Designing a minibinder against a Streptomyces DUF6578 protein

A helical tryptophan is the landmark of this site on the DUF6578 domain-containing protein from Streptomyces. A glutamate and a cysteine sit about a turn away, with loops and strands around them.

Target: MALWKVMYAGWEMECCGDPFSVGDEVSWPLSLREPEPADTDLSTVEGPVERRDVEMEGICWVIRSGSLSALWPGEVPAGKAVDTNPVRLTGLLEVDRHGPGPRELPPTTGTVRRIQLVTSGYRFDPAEAAYERVPGARWLREVPTCPKWFDSRAPYGKRAPAAGDHYRSESGVLVDLEIADG

Starting 71-residue minibinder: GELKVEVKQEGKVLFIEAREEGFLAVVLPIPSGEWRVYALRSENRDVVLLPDVPTLKDALQQVEDFLRRHQ

This is the structural model for those sequences.
Amino acid sequence: MALWKVMYAGWEMECCGDPFSVGDEVSWPLSLREPEPADTDLSTVEGPVERRDVEMEGICWVIRSGSLSALWPGEVPAGKAVDTNPVRLTGLLEVDRHGPGPRELPPTTGTVRRIQLVTSGYRFDPAEAAYERVPGARWLREVPTCPKWFDSRAPYGKRAPAAGDHYRSESGVLVDLEIADG
Amino acid sequence: GELKVEVKQEGKVLFIEAREEGFLAVVLPIPSGEWRVYALRSENRDVVLLPDVPTLKDALQQVEDFLRRHQ
Repeated sequence: MALWKVMYAGWEMECCGDPFSVGDEVSWPLSLREPEPADTDLSTVEGPVERRDVEMEGICWVIRSGSLSALWPGEVPAGKAVDTNPVRLTGLLEVDRHGPGPRELPPTTGTVRRIQLVTSGYRFDPAEAAYERVPGARWLREVPTCPKWFDSRAPYGKRAPAAGDHYRSESGVLVDLEIADG
Repeated sequence: GELKVEVKQEGKVLFIEAREEGFLAVVLPIPSGEWRVYALRSENRDVVLLPDVPTLKDALQQVEDFLRRHQ
């Protein structure tokens, strides 16, 4: 058994998820998303990769480690015999119910061991005309059950955003998921 | 060229998608009776919450405005 950090985004839960509790067995389609500067709690998955032809996305990859399966939408080095040699990929392991590939990917089954409600900080970047996640502005609160609805407080409906404007929003849950090694 | 989008409905939830990029937005009714919009910012693939609005028509307008700004 191995313990994995899995992000369950609040929007995925609100639209289409069923709440769950510590101790539950769950079965989720997972993706390993390429990391961004504000991401934390990354996972490194080492194992075989399999090429998949995804109708809406073209070619994607599935990486496996024991009973963990995750879609990798990024590149895999072309000079390697990827179907016969393990690769090592690092990213944010997340539930992905509505991306281009997960409907064709078998879900990963595991036992929920810990649930942490994630609050993220955002700051307006006028160069991007958008709120960006602030590295390190992240708060975790342990909860026994994942909520269906999150406190998603975006400051819309005010004056146009200005440089330095910020807000905090519940953005999902971070789950410790216990998955079989093999 | 122009991005071709489709609207797919799963229950009460609407997904706005493009063939080459997957989903671009999701629109769902929330318990208050309002409509919530999550939109994808393609540069970094972050999902952004837009304002809750009273009608589906307003929510779809928000999606259209967002996609025009962030194509």

All structures and outcomes here are computed, so each verdict reflects a predicted interface and not an experiment. Changes are always in the binder. Each variant is compared with the reference, the best design so far.

1. p.Leu28Glu + p.Ile30Arg. In strand 3, Leu28 lies against target Glu14 and Trp149, and Ile30 against Trp149. The variant ranks worse. The pose shifts, and Arg30 pairs with Glu14 and hydrogen-bonds to target Phe150 and Ser152, while binder Arg36 loses its own Glu14 salt bridge. Placing Glu28 near a like charge and removing the hydrophobic cover from Trp149 may both hurt.

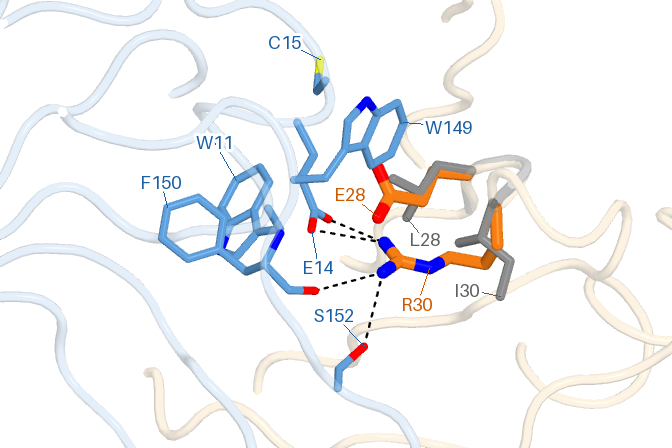
p.Leu28Glu + p.Ile30Arg near target Glu14 and Trp149, with the old binder overlaid on the new pose (old side chains gray, new orange, target blue). In every panel, a dashed line is a polar contact in that particular model; the text follows the consensus of the predictions, so the two can differ.

2. p.Glu17Phe + p.Pro31Trp. Glu17 in strand 2 has no lasting contact, and loop residue Pro31 touches target Trp149. Predicted affinity decreases. Phe17 reaches target Met56 and Trp31 stays on Trp149, but binder Leu28 loses that ring, perhaps displaced by the added bulk.

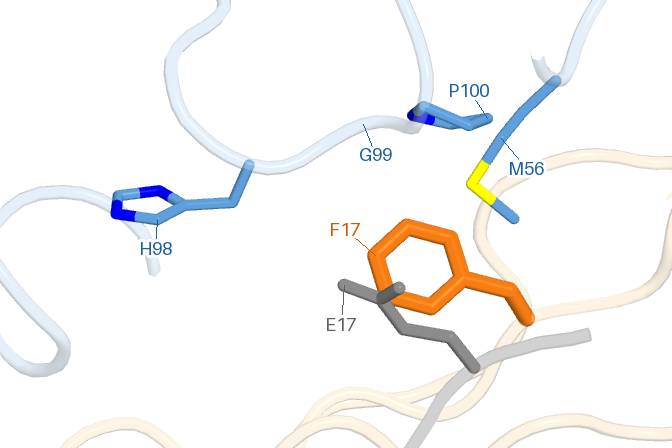
p.Glu17Phe with target Met56, His98, Gly99 and Pro100.

3. p.Phe15Asp. This strand 2 ring rests against target Cys15, Cys16 and His98. The ranking is essentially unchanged. Asp15 only grazes the cysteines, but the pose shifts and binder Leu24 and Leu40 meet target Trp11, which may compensate. The reference keeps Phe15.

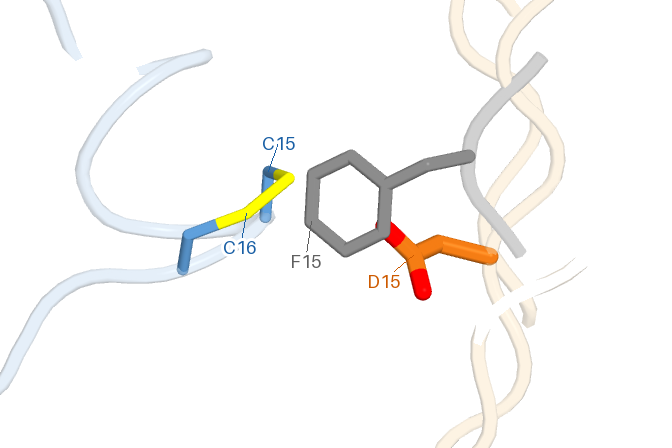
p.Phe15Asp beside target Cys15 and Cys16, with the old binder overlaid on the new pose.

4. p.Arg19Ile + p.Glu20Phe + p.Tyr38Phe + p.Val47Leu. Loop residues Arg19 and Glu20 brush target Met56, and Glu20 also Glu57. Tyr38 in strand 4 contacts target Trp11 and hydrogen-bonds to Glu14, while loop residue Val47 touches Trp11. The modelled interface deteriorates. In a shifted pose, Ile19 and Phe20 find no partner, while Phe38 and Leu47 retain their packing. Losing the hydroxyl that bonded to Glu14 is a plausible cost, though it is not tested alone.

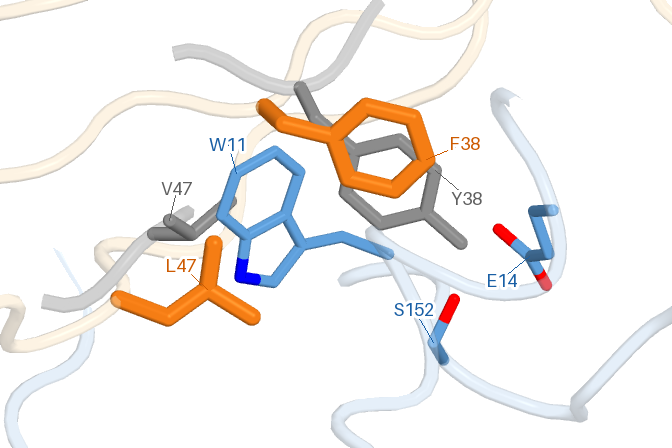
p.Tyr38Phe and p.Val47Leu with target Trp11, Glu14 and Ser152.

5. p.Leu50Val. Leu50 in strand 5 has no persistent target contact. This variant is predicted to bind more tightly and becomes the reference. Val50 has no such contact either, but binder Arg19 and Arg45 gain salt bridges to target Glu57 and Asp96, and Leu40 meets Trp11 as Phe23 and Val47 leave it. The effect looks indirect, possibly because β-branched valine suits a strand.

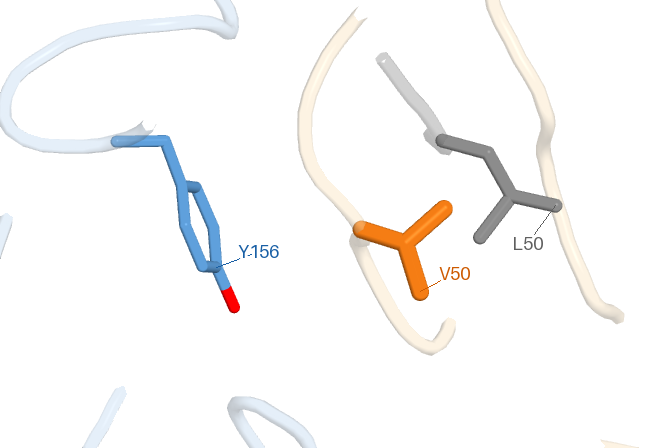
p.Leu50Val with target Tyr156.

6. p.Arg36Ile. From strand 4, Arg36 forms a salt bridge with target Glu14 and hydrogen bonds with Ser152 and the Phe150 backbone, despite the like charge of nearby Arg153. The variant ranks far worse. The model cannot place the binder reliably. Isoleucine offers neither charge nor side-chain hydrogen bonds, so this single change suggests that the arginine's polar network anchors the complex.

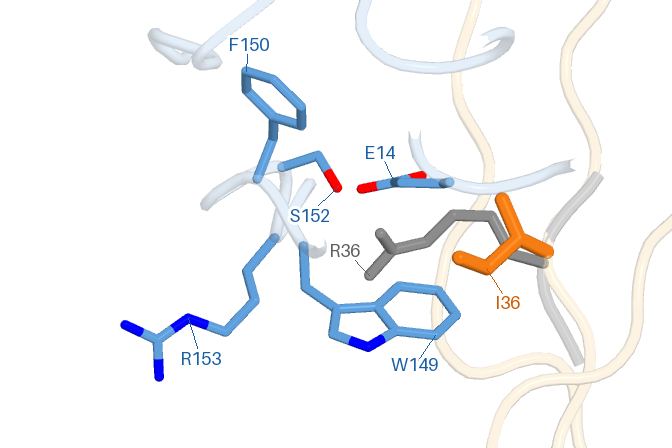
p.Arg36Ile among target Glu14, Phe150, Ser152 and Arg153.

7. p.Phe15Tyr + p.Arg36Ile. Phe15 contacts target Cys15 and His98, and Arg36 holds the network just described. Predicted affinity decreases sharply. Again no dependable pose emerges. Ile36 does that by itself, so all we learn about Tyr15 is that it provides no rescue.

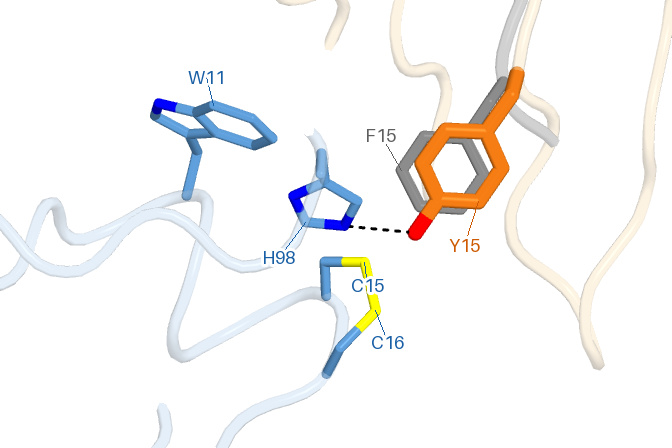
p.Phe15Tyr with target Trp11, Cys15, Cys16 and His98.

8. p.Leu28Phe + p.Gln62Trp. Leu28 touches target Glu14 and Trp149, whereas Gln62 in the binder's helix has no regular partner. The modelled interface improves, and both changes are carried forward. Phe28 keeps both contacts and adds target Cys15, while Trp62 only skims Tyr156. A broader hydrophobic face spanning the target's helix and Trp149 loop is the likelier explanation, but the changes are not separated.

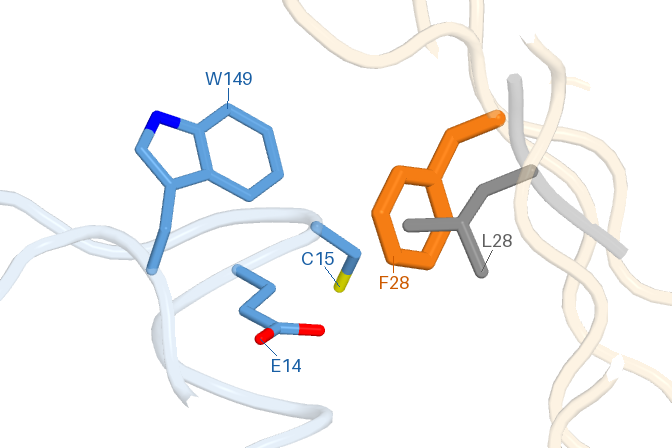
p.Leu28Phe with target Glu14, Cys15 and Trp149.

9. p.Glu10His + p.Arg36Leu + p.Asp46Gln + p.Val48His. Glu10 in strand 1 hydrogen-bonds to target His98, Arg36 engages Glu14 and Ser152, and loop residue Asp46 pairs with Arg133. Val48 in strand 5 touches target Ala130 and makes a backbone hydrogen bond with Tyr131. The set is predicted to weaken binding greatly. The pose moves, His10 loses contact, and Leu36 and Gln46 keep only marginal ones, although His48 bonds to target Glu132. Binder Tyr38 also loses its bond to Glu14. Given variant 6, removing Arg36 is the leading suspect.

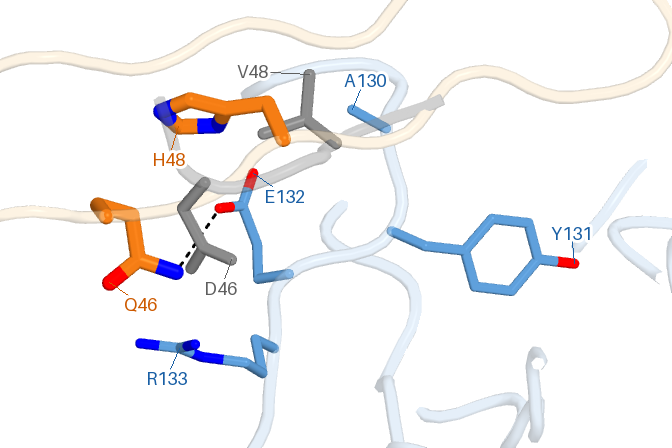
p.Val48His and p.Asp46Gln along target Ala130, Tyr131, Glu132 and Arg133.

10. p.Glu43Tyr + p.Arg45His + p.Leu49Met + p.Pro51Val. In the loop, Glu43 has no stable contact and Arg45 grazes target Trp11 and His98. In strand 5, Leu49 meets target Tyr131, while Pro51 lacks a partner. Predicted affinity increases, so all four enter the reference. Tyr43 lies against target Glu36 and hydrogen-bonds to it, His45 settles on Trp11, Met49 retains Tyr131, and Val51 remains unengaged. Binder Arg19 and Asp46 gain salt bridges to target Glu57 and Arg33. A better-fitting loop and a strand freed of proline could both contribute.

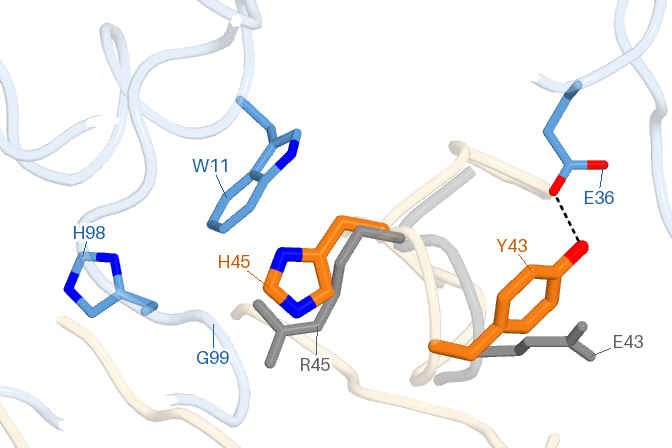
p.Arg45His and p.Glu43Tyr with target Trp11, Glu36 and His98.

11. p.Arg19Lys + p.Ala25Phe + p.Tyr43Glu + p.His45Lys. Arg19 pairs with target Glu57, Tyr43 bonds to Glu36, His45 touches Trp11, and Ala25 in strand 3 has no contact. The result ranks about level with the reference, which stays. Lys19 and Phe25 engage nothing, Glu43 sits near the like-charged Glu36, and Lys45 still reaches Trp11. The lost polar contacts appear dispensable, unless another change offsets them.

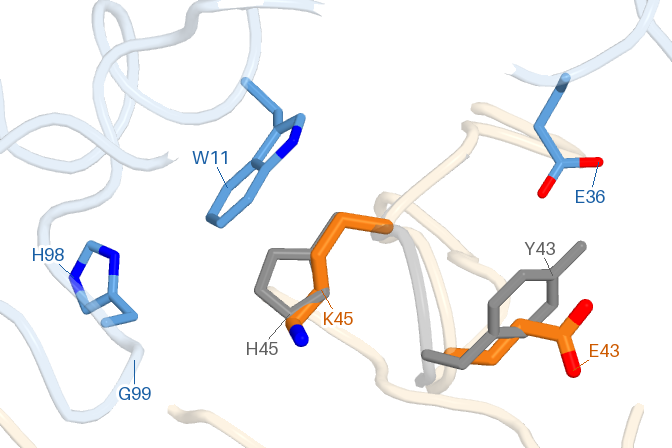
p.His45Lys and p.Tyr43Glu with target Trp11, Glu36 and His98.

12. p.Met49Trp. Met49 rests on target Tyr131. Predicted binding holds steady, and methionine is retained. Trp49 spreads across target Phe124, Ala130, Tyr131 and Pro161. There is evidently room for a large ring, but the contacts do not explain why it brings no gain.

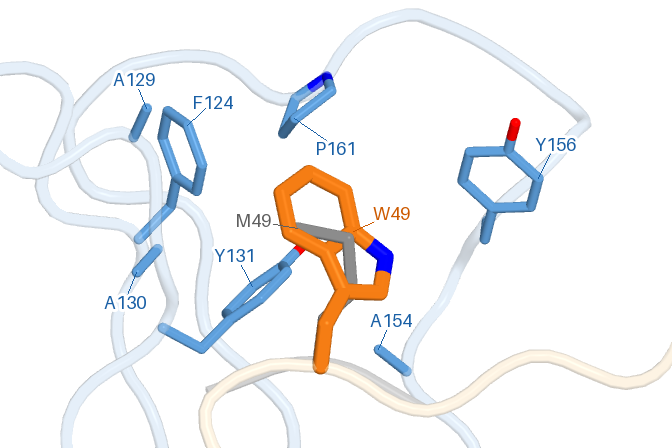
p.Met49Trp among target Phe124, Ala130, Tyr131 and Pro161.

13. p.Leu40Thr + p.Tyr43Ile + p.Val47Thr + p.Met49Trp. Leu40 in strand 4 contacts target Trp11, and Val47 lightly touches Trp11, Tyr122 and Tyr131. Tyr43 engages target Glu36, and Met49 meets Tyr131. The modelled interface deteriorates badly. Both threonines lose contact, Ile43 hardly reaches Glu36, and Trp49 lies against target Ala130 and Tyr156. Binder Arg36 also loses its bond to the target's Phe150 backbone. Since variants 11 and 12 tolerate losing Tyr43 and adding Trp49, suspicion falls on the polar threonines replacing hydrophobic groups beside Trp11.

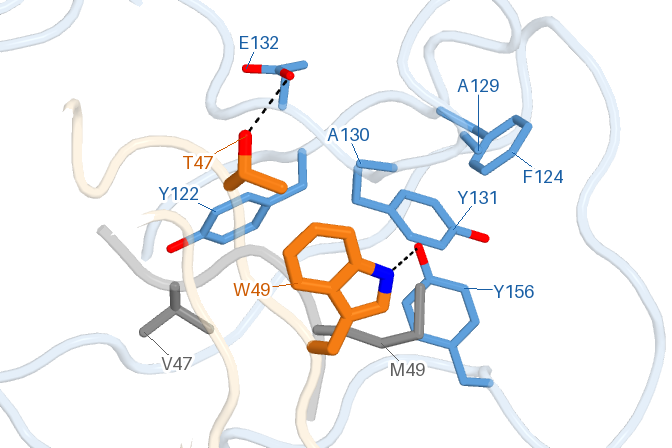
p.Met49Trp and p.Val47Thr with target Tyr122, Ala130, Tyr131 and Tyr156.

14. p.His70Arg. Near the end of the binder's helix, His70 touches target Ala129 and hydrogen-bonds to the backbone of Glu128 and Ala129. The ranking hardly moves, so His70 stays. Arg70 reproduces these contacts, suggesting that either hydrogen-bond donor serves, although binder Asp52 loses its salt bridge to target Arg153.

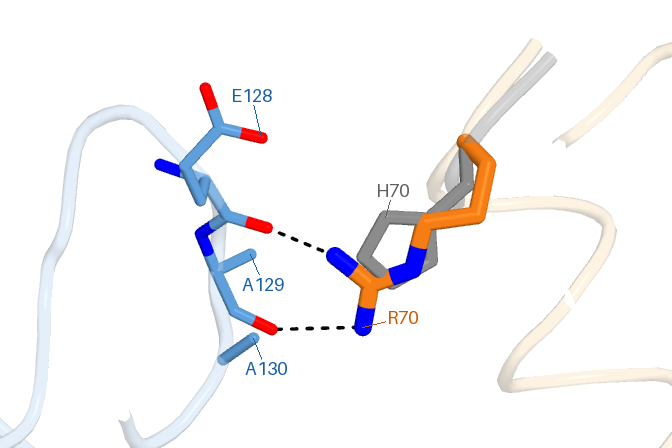
p.His70Arg beside target Glu128, Ala129 and Ala130.

15. p.Ile30Val. Ile30 leans on target Trp149. Predicted affinity is much the same, and the change is not adopted. Val30 still reaches the ring, so the extra carbon of isoleucine seems to matter little.

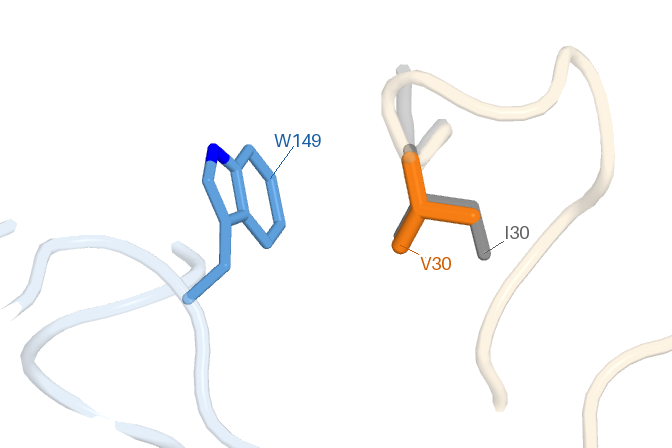
p.Ile30Val against target Trp149.

16. p.Phe28Ala + p.Tyr43Glu. Phe28 spans target Glu14, Cys15 and Trp149, while Tyr43 bonds to Glu36. The variant is predicted to bind more weakly. Neither replacement maintains a contact, and binder Val13 and Val26 lose target Cys16 and Cys15, respectively. Glu43 is tolerated in variant 11, so the space left by removing the Phe28 ring is the more probable cause.

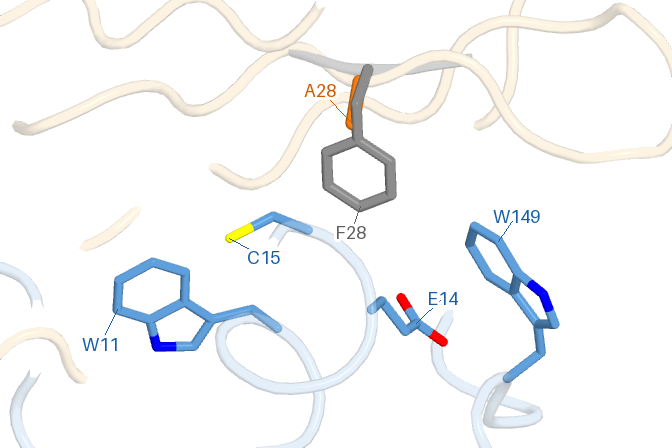
p.Phe28Ala with target Trp11, Glu14, Cys15 and Trp149.

The best design overall is variant 10, carrying p.Leu28Phe + p.Glu43Tyr + p.Arg45His + p.Leu49Met + p.Leu50Val + p.Pro51Val + p.Gln62Trp. It ranks far better than the start, and its interface is confidently predicted.

Final sequence: GELKVEVKQEGKVLFIEAREEGFLAVVFPIPSGEWRVYALRSYNHDVVMVVDVPTLKDALQWVEDFLRRHQ

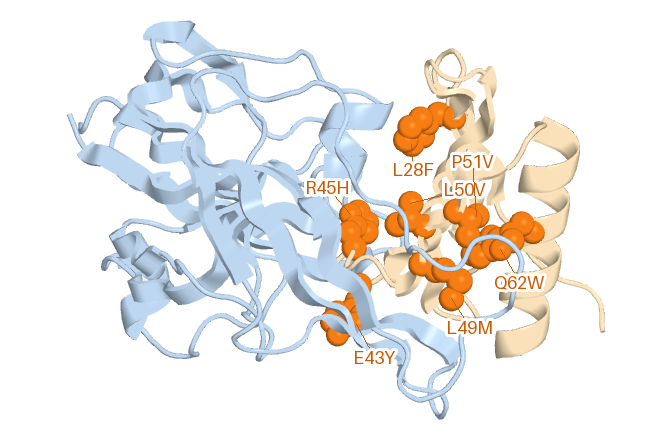
The final complex, with the target pale blue, the binder pale orange and side chains that differ from the start as orange spheres.

For this target, the predictions most clearly favor arginine at binder position 36, linking target Glu14 to the Phe150 and Ser152 loop. They also appear to favor Tyr38, whose hydroxyl bonds to Glu14 and Ser152. Around this polar center they favor hydrophobic cover: a large side chain such as phenylalanine at binder position 28, isoleucine or valine at 30 against target Trp149, and probably Leu40 and Val47 near target Trp11.

Along the edge, the favored design keeps Val50, a backbone hydrogen bond from Val48 to target Tyr131, and salt bridges from Asp46 to target Arg33 and Arg133. Binder positions 15, 49 and 70 each tolerate a substitution, and extra contacts at 49 bring no predicted benefit.

Above all, the predictions argue against an aliphatic residue at binder position 36. Less directly, since these changes come in groups, they discourage acidic or tiny residues at 28, charge at 30, bulk at 31, and polar replacements at 40 and 47.